A cysteine sitting beside a glycine in a loop between two strands was the most distinctive residue of this site on ferrous iron transport protein A from Verrucomicrobiales. The binder was an antibody Fv, numbered here sequentially along each chain. All structures and binding effects were predicted by computation, with no experimental measurements behind them.

Target sequence (possibly a single domain): MPPALADHRDSGNAMTLNQVKAGCDVQIRVLSGPSCDRLRDLGFCEELRIRKISDGRNLICSICGTRMAISRELADQVFVCPVG

Starting heavy and light chains: VH: EVQLVESGAEVKKPGASVKVSCKASGYNFNEYFMHWVRQAPGQRLEWMGWIIPLQGHAKYSQKFQDRVTITRDTSASTAYMELSSLRSEDTAIYYCARNPDYDDNDYSNHPGPVLGYWGQGTLVTVSS VL: QSALTQPASVSGSPGQSITISCTGTSSDVGDLNFVSWFQQHPGKAPKLMLYDDSKRASGVSSRFSGSKSGNTASLTISGLQAEDEADYYCSSSIDGTDVVFGGGTKLTVL

Structure prediction before any mutation:
Amino acid sequence: MPPALADHRDSGNAMTLNQVKAGCDVQIRVLSGPSCDRLRDLGFCEELRIRKISDGRNLICSICGTRMAISRELADQVFVCPVG
Amino acid sequence: EVQLVESGAEVKKPGASVKVSCKASGYNFNEYFMHWVRQAPGQRLEWMGWIIPLQGHAKYSQKFQDRVTITRDTSASTAYMELSSLRSEDTAIYYCARNPDYDDNDYSNHPGPVLGYWGQGTLVTVSS
Amino acid sequence: QSALTQPASVSGSPGQSITISCTGTSSDVGDLNFVSWFQQHPGKAPKLMLYDDSKRASGVSSRFSGSKSGNTASLTISGLQAEDEADYYCSSSIDGTDVVFGGGTKLTVL
Repeated sequence: MPPALADHRDSGNAMTLNQVKAGCDVQIRVLSGPSCDRLRDLGFCEELRIRKISDGRNLICSICGTRMAISRELADQVFVCPVG
Repeated sequence: EVQLVESGAEVKKPGASVKVSCKASGYNFNEYFMHWVRQAPGQRLEWMGWIIPLQGHAKYSQKFQDRVTITRDTSASTAYMELSSLRSEDTAIYYCARNPDYDDNDYSNHPGPVLGYWGQGTLVTVSS
Repeated sequence: QSALTQPASVSGSPGQSITISCTGTSSDVGDLNFVSWFQQHPGKAPKLMLYDDSKRASGVSSRFSGSKSGNTASLTISGLQAEDEADYYCSSSIDGTDVVFGGGTKLTVL
């Protein structure tokens, strides 16, 4: 059930990795978009925790102890929720 | 303390398969990529692929993608690498490796994997 | 997959400094593909010495230092000791998660 994508007021948790503030930890809820296979090849999979490091022209994040740079177009296909 | 302990040496004939295990301890197995790297005698290190243990998703080097399968058993904290259709040039030491611990206060840019912990290596000999 | 180029061998005397180079294409070394360095003694697994071009791994002596200029990374070992005799490999990433290694450099301490 994807309620976070269907209810933008009560879900509270529907946001993309682009919308996360640097320094925050989030969990991947769903990948949605034309580049999902590429995102999985970079290690972006549901349930994984990500720490967003910085917001330059490329988004820098940490996933499974590996730091990565991805385009903002790719980051808009990664839907996350805060973990604390 | 992080430890990666691999299975024992194997001798195989061409055309067979081999499955090497890597048992992890001293950390949460699900939280880190596990990589496989091999080294033929006198040759450079070759990256074979990785797995995300929590999900079971694996990615393979293009050289090996048709013959390698990387899996894990999360209840045993163990990763596996299986290489099929063995040839004599597959004779090598096979290593598992994990990235180092992330420092919470260090946000320097580390694009890509850093292989900080290594198993002891498993010699696989393929001879006709 | 792209190779990183290292000299086949280097040598030095105890107490000297030596430098091992690692050269790739400008996108492999000079951009977001940061370099790691590994030491490997005969019969042993590789040991991570440096990562992120110049950061020392935990427990690694300050005699080991790293730098990068353009598309060439360098490992410098100062105060050379007999125990430093080993093979040294550089590595970088492709596409964020894939790893490529250099061909290795044999360091001989005379």

The first candidate was heavy N105S, at a CDR-H3 asparagine with no steady target contact. The edit appeared in the model to impair binding, and the starting design remained the running best. The variant could not be placed confidently on the target, a result the contacts did not explain.

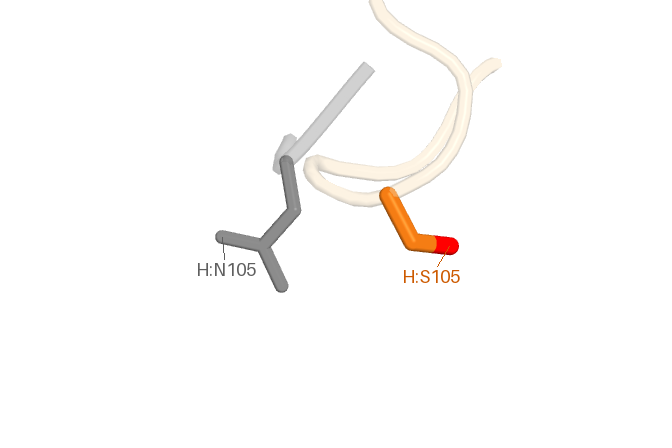
Heavy N105S, with the old side chain gray and the new one orange; target residues, blue in the close-ups, were too distant to draw here. Here and below, any dashes link polar atoms that lie close in one sampled model; the text follows the consensus of the predictions, so the two can differ.

Light D95E lengthened a CDR-L3 aspartate that grazed target R38 and L42. Its predicted association was favored over the running best, and the edit was kept. The glutamate only brushed L42, while heavy F33 gained packing on target M68. Any benefit may have come from a small adjustment across the interface.

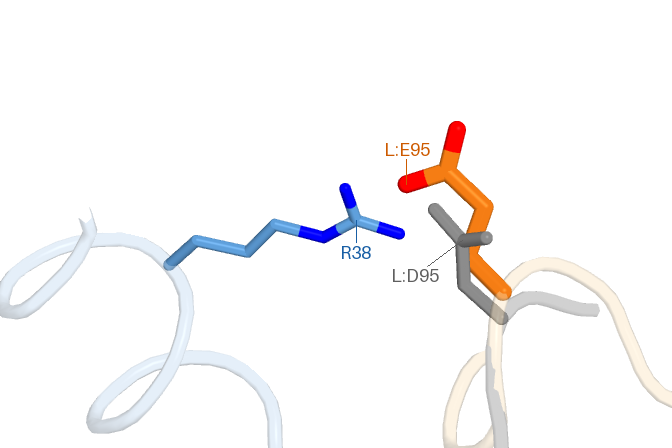
Light D95E with target R38.

Heavy G112D + light E95Q changed a CDR-H3 glycine, hydrogen-bonded backbone to backbone with target R67, and the glutamate near target L42. Predicted recognition was far poorer, and both edits were dropped. No reliable pose emerged. A side chain at heavy 112 may have disturbed the backbone pairing, though the two edits were not separated.

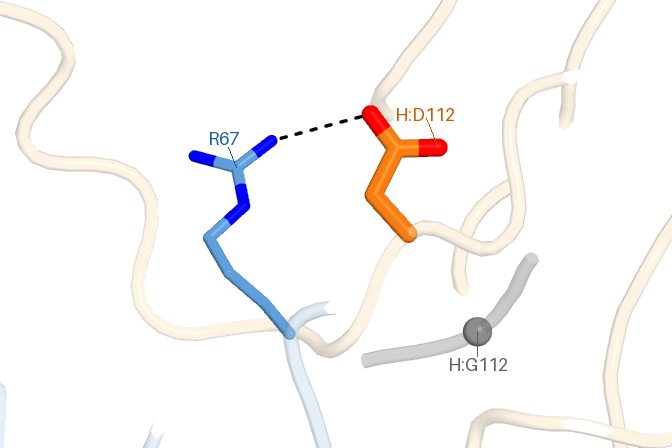
Heavy G112D with target R67.

Heavy Q55N shortened a CDR-H2 glutamine that had lain against target C45 and L48 and bonded to the E46 backbone at the start. Computed binding strength seemed lower than for the running best, so glutamine stayed. The pose was uncertain, but asparagine perhaps held the same amide too far from the target loop.

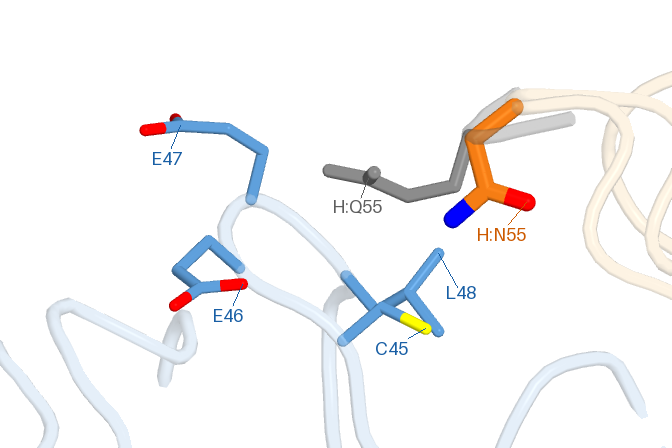
Heavy Q55N with target C45, E46, E47 and L48.

Light G96Y replaced a CDR-L3 glycine that skimmed target M68. The edit appeared to enhance modeled binding and joined the running best. The tyrosine rested on target A69; heavy H57 also gained a hydrogen bond to target D41, while heavy W50 lost its packing on target G43. The added nonpolar contact may have helped in this background, as may the shift in CDR-H2.

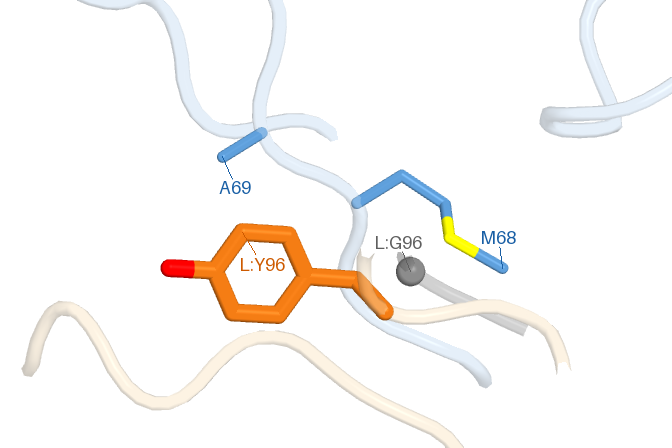
Light G96Y with target M68 and A69.

Heavy H57D altered a CDR-H2 histidine that lay against target R40 and C45 and hydrogen-bonded to D41 and the R40 backbone. Predicted association was strongly disfavored relative to the running best, and histidine stayed. The variant had no dependable pose. Aspartate lacks the ring and its hydrogen-bond donors, and probably brought a negative charge too close to target D41.

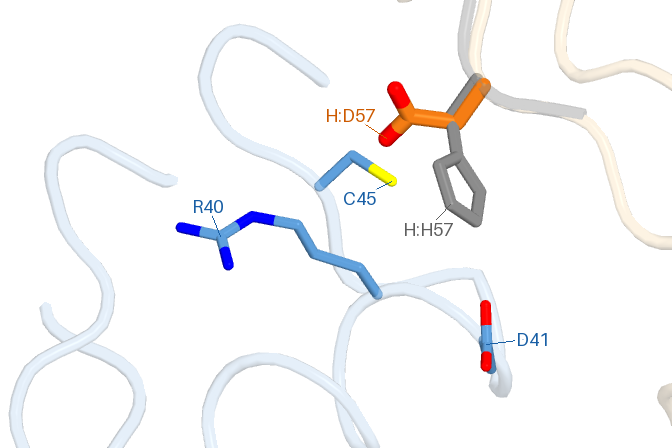
Heavy H57D with target R40, D41 and C45.

Heavy Q55Y + heavy Y102I changed the glutamine on target C45 and a CDR-H3 tyrosine on target R67. Predicted recognition was intact but no better, so the running best stood. Heavy Y55 contacted target R40, C45 and E46, hydrogen-bonding to R40 and E46, whereas heavy I102 merely grazed target G65. Heavy D104 picked up target R51, I53 and S62, and light T97 lost its packing on M68. The gains and losses plausibly canceled.

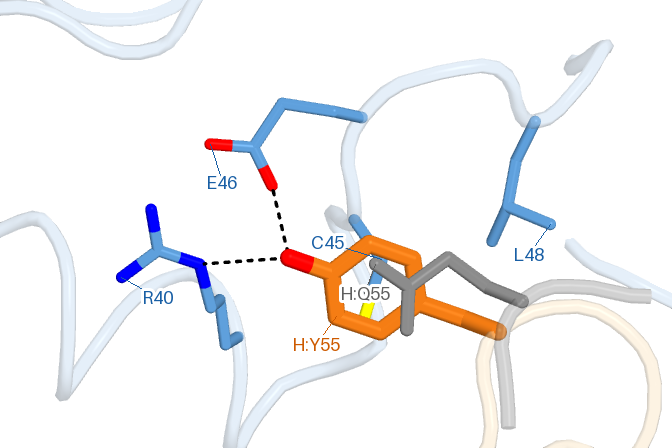
Heavy Q55Y with target R40, C45, E46 and L48.

Heavy E31K reversed the charge of a CDR-H1 glutamate in faint contact with target C64 and G65. Computed binding strength seemed far lower than for the running best, and the edit was discarded. The pose could not be trusted, and the faint original contacts did not account for so large a loss.

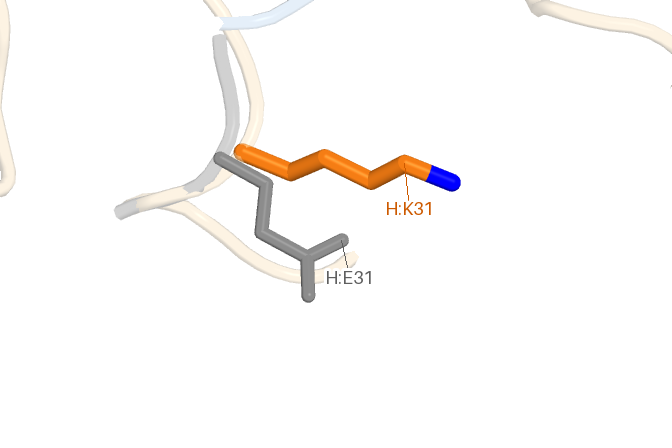
Heavy E31K, with no target residue close enough to draw.

Heavy N99A removed a CDR-H3 amide that sat against target G65 and hydrogen-bonded to the C64 and G65 backbone. The edit appeared to impair modeled binding severely and was not kept. The binder took a different pose, with the alanine making no steady contact. A methyl group cannot form hydrogen bonds, so the target loop probably lost an anchor.

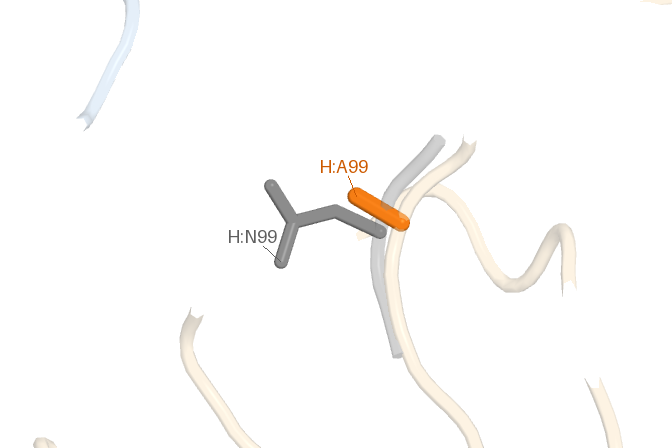
Heavy N99A, with no target residue close enough to draw.

Heavy P111V + light Y96F changed a CDR-H3 proline on target M68 and A69, and the tyrosine on A69. Predicted association was favored over the running best, and both edits were carried forward. The valine kept the proline's partners and added target I60, while the phenylalanine only brushed M68 and A69. A branched nonpolar side chain may have suited this hydrophobic strand surface, but neither edit could be credited alone.

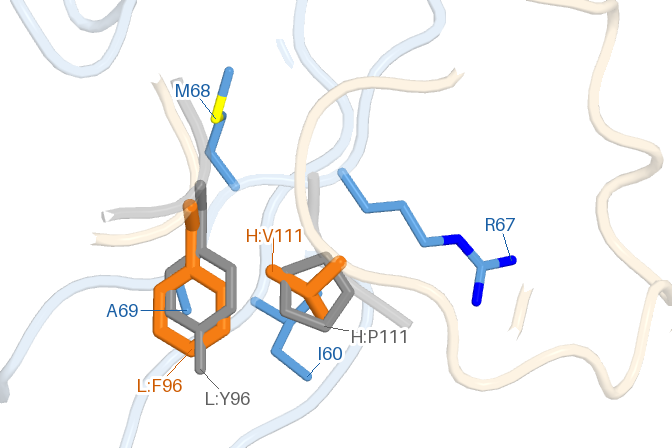
Heavy P111V + light Y96F with target I60, R67, M68 and A69.

Heavy H110Y enlarged a CDR-H3 histidine that grazed target R67. Predicted recognition was much poorer, leaving the running best unchanged. With no convincing pose to inspect, one possibility was that the larger ring crowded the stretch of CDR-H3 running along R67.

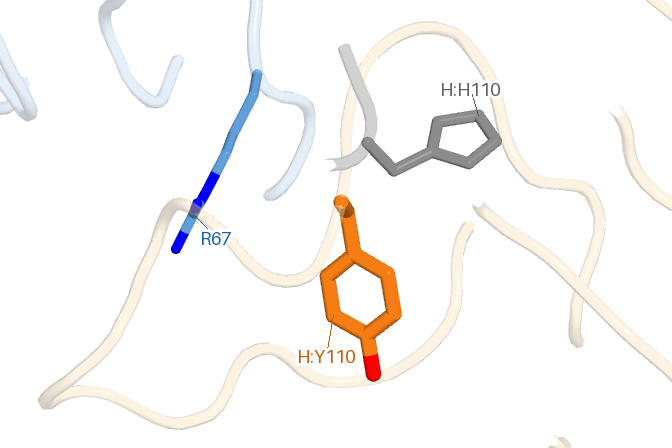
Heavy H110Y with target R67.

Heavy E31P returned to the glutamate at the edge of target C64 and G65. Computed binding strength seemed far lower than for the running best, and glutamate was retained. The pose was again uncertain. Since lysine and proline had both fared badly, the glutamate may have supported the shape or charge balance of CDR-H1 in a way its contacts did not show.

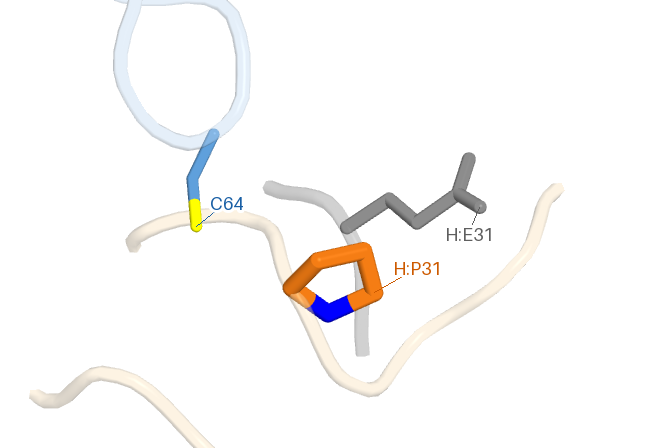
Heavy E31P with target C64.

The next candidate was heavy L54E + heavy P100R + heavy H110Q + light F96G. The leucine, in CDR-H2, had rested on target L48; the proline grazed target G65, the histidine R67, and the phenylalanine M68 and A69. Together the edits appeared to enhance modeled binding, and this became the running best.

None of the new residues made more than a glancing contact, and heavy E54 had no steady partner. Heavy F33, however, gained a backbone-to-backbone hydrogen bond with target C64, and both it and heavy W50 settled onto target G43. In exchange, heavy W50 lost its packing on target D41, heavy H57 its bond to D41, and heavy N99 its bond to C64. The gain probably reflected a reseating of the interface, which could not be assigned to any one edit.

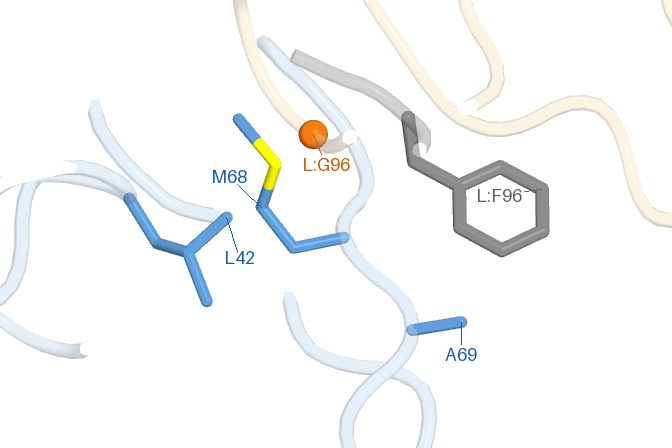
Light F96G with target L42, M68 and A69.

Heavy G112S put a small side chain on the glycine paired with the target R67 backbone. Predicted association was strongly disfavored relative to the running best, so glycine stayed. The serine only grazed R67, and the pairing was gone. Heavy F33 lost its G43 packing and C64 bond, and heavy N99 traded its bond to target G65 for one to T66. A new backbone bond from heavy D103 to R67 did not compensate. Taken with the earlier aspartate, this suggested that the position needed glycine's small size or backbone freedom.

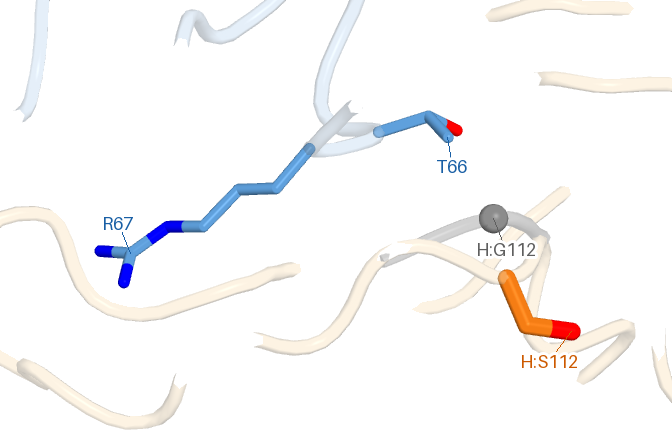
Heavy G112S with target T66 and R67.

Heavy I52L + heavy Q55S + heavy H57L + heavy V111R changed three CDR-H2 residues and the CDR-H3 valine. The isoleucine had contacted target G43, L48 and C64; the glutamine C45 and L48; the histidine R40, G43 and C45; and the valine R67 and M68. Predicted recognition was far poorer, and the set was dropped. Heavy L52 and S55 both lost L48, the serine only skimmed C45, and heavy L57 lost R40 and its backbone bond. Heavy R111 added target I60 and A69, but placed a positive charge near R67. The weakened CDR-H2 contacts were a plausible cause, though no edit was isolated.

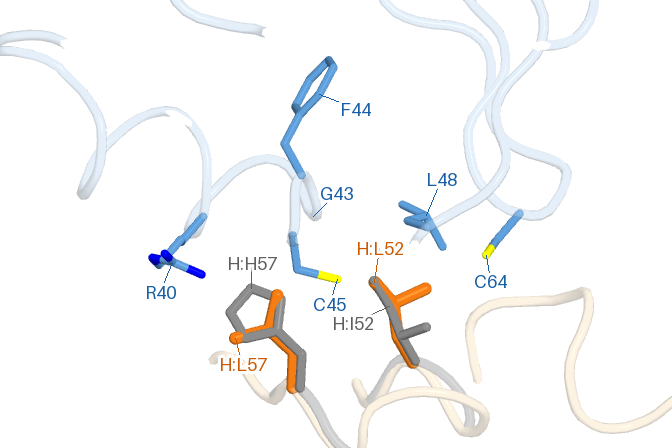
Heavy H57L + heavy I52L with target R40, G43, F44, C45, L48 and C64.

Heavy F33L replaced a CDR-H1 ring that touched target G43, I63, C64 and T66. Computed binding strength seemed lower than for the running best, and phenylalanine was retained. Leucine preserved the backbone bond to C64 but packed on C64 alone, suggesting that the broad ring was needed to span both target loops.

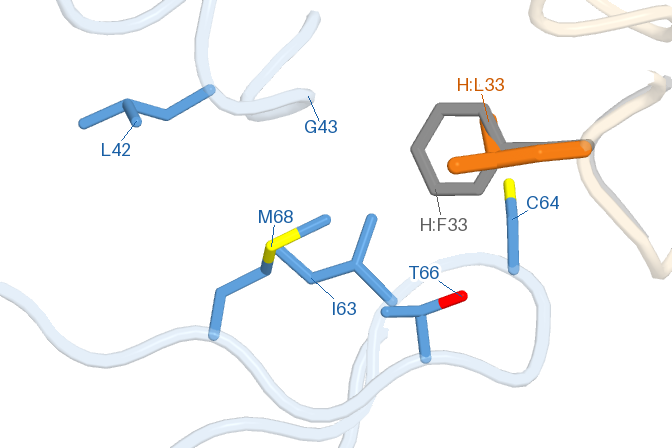
Heavy F33L with target L42, G43, I63, C64, T66 and M68.

Heavy N99S shortened the asparagine bonded to the target G65 backbone. The edit appeared to leave modeled binding about unchanged and was not adopted. Serine made the same hydrogen bond. Set beside the earlier alanine, this implied that the bond mattered more than the particular polar group supplying it.

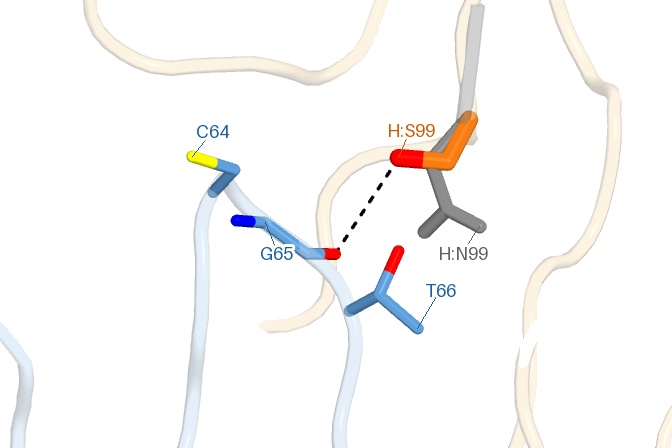
Heavy N99S with target C64, G65 and T66.

The best design overall carried heavy L54E + heavy P100R + heavy H110Q + heavy P111V + light D95E, with light 96 back at glycine. It was predicted to bind far better than the start, and its interface was modeled with confidence.

Final heavy and light chains: VH: EVQLVESGAEVKKPGASVKVSCKASGYNFNEYFMHWVRQAPGQRLEWMGWIIPEQGHAKYSQKFQDRVTITRDTSASTAYMELSSLRSEDTAIYYCARNRDYDDNDYSNQVGPVLGYWGQGTLVTVSS VL: QSALTQPASVSGSPGQSITISCTGTSSDVGDLNFVSWFQQHPGKAPKLMLYDDSKRASGVSSRFSGSKSGNTASLTISGLQAEDEADYYCSSSIEGTDVVFGGGTKLTVL

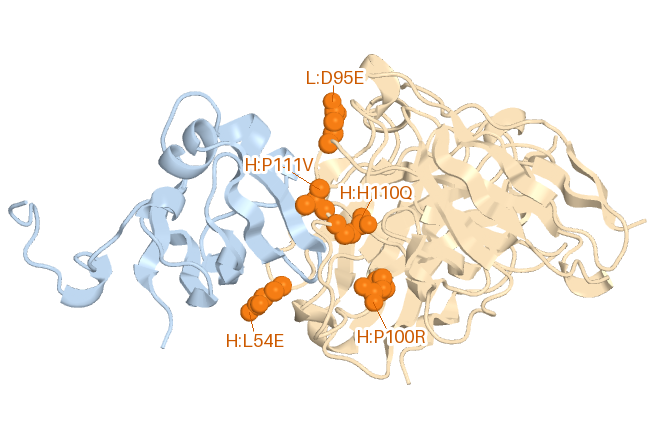
The final complex, with the target pale blue, the binder pale orange and side chains that differ from the start as orange spheres.

Overall, the predictions favored a binder that hydrogen-bonded to the target backbone from C64 to R67. That called for glycine at heavy 112 against R67, a small polar side chain such as asparagine or serine at heavy 99 against G65, and an aromatic ring at heavy 33 spanning G43 and the C64 loop. Around target R40, C45 and L48, they favored histidine at heavy 57 and a side chain with reach at heavy 55, with isoleucine retained at heavy 52. Valine at heavy 111 and threonine at light 97 covered target M68, and an aromatic at light 96 was dispensable.

The predictions argued against a side chain at heavy 112, a negative charge at heavy 57, alanine at heavy 99, shorter residues at heavy 55 and a bulky ring at heavy 110. They also favored leaving heavy E31 and N105 alone, even though neither made a firm contact with the target.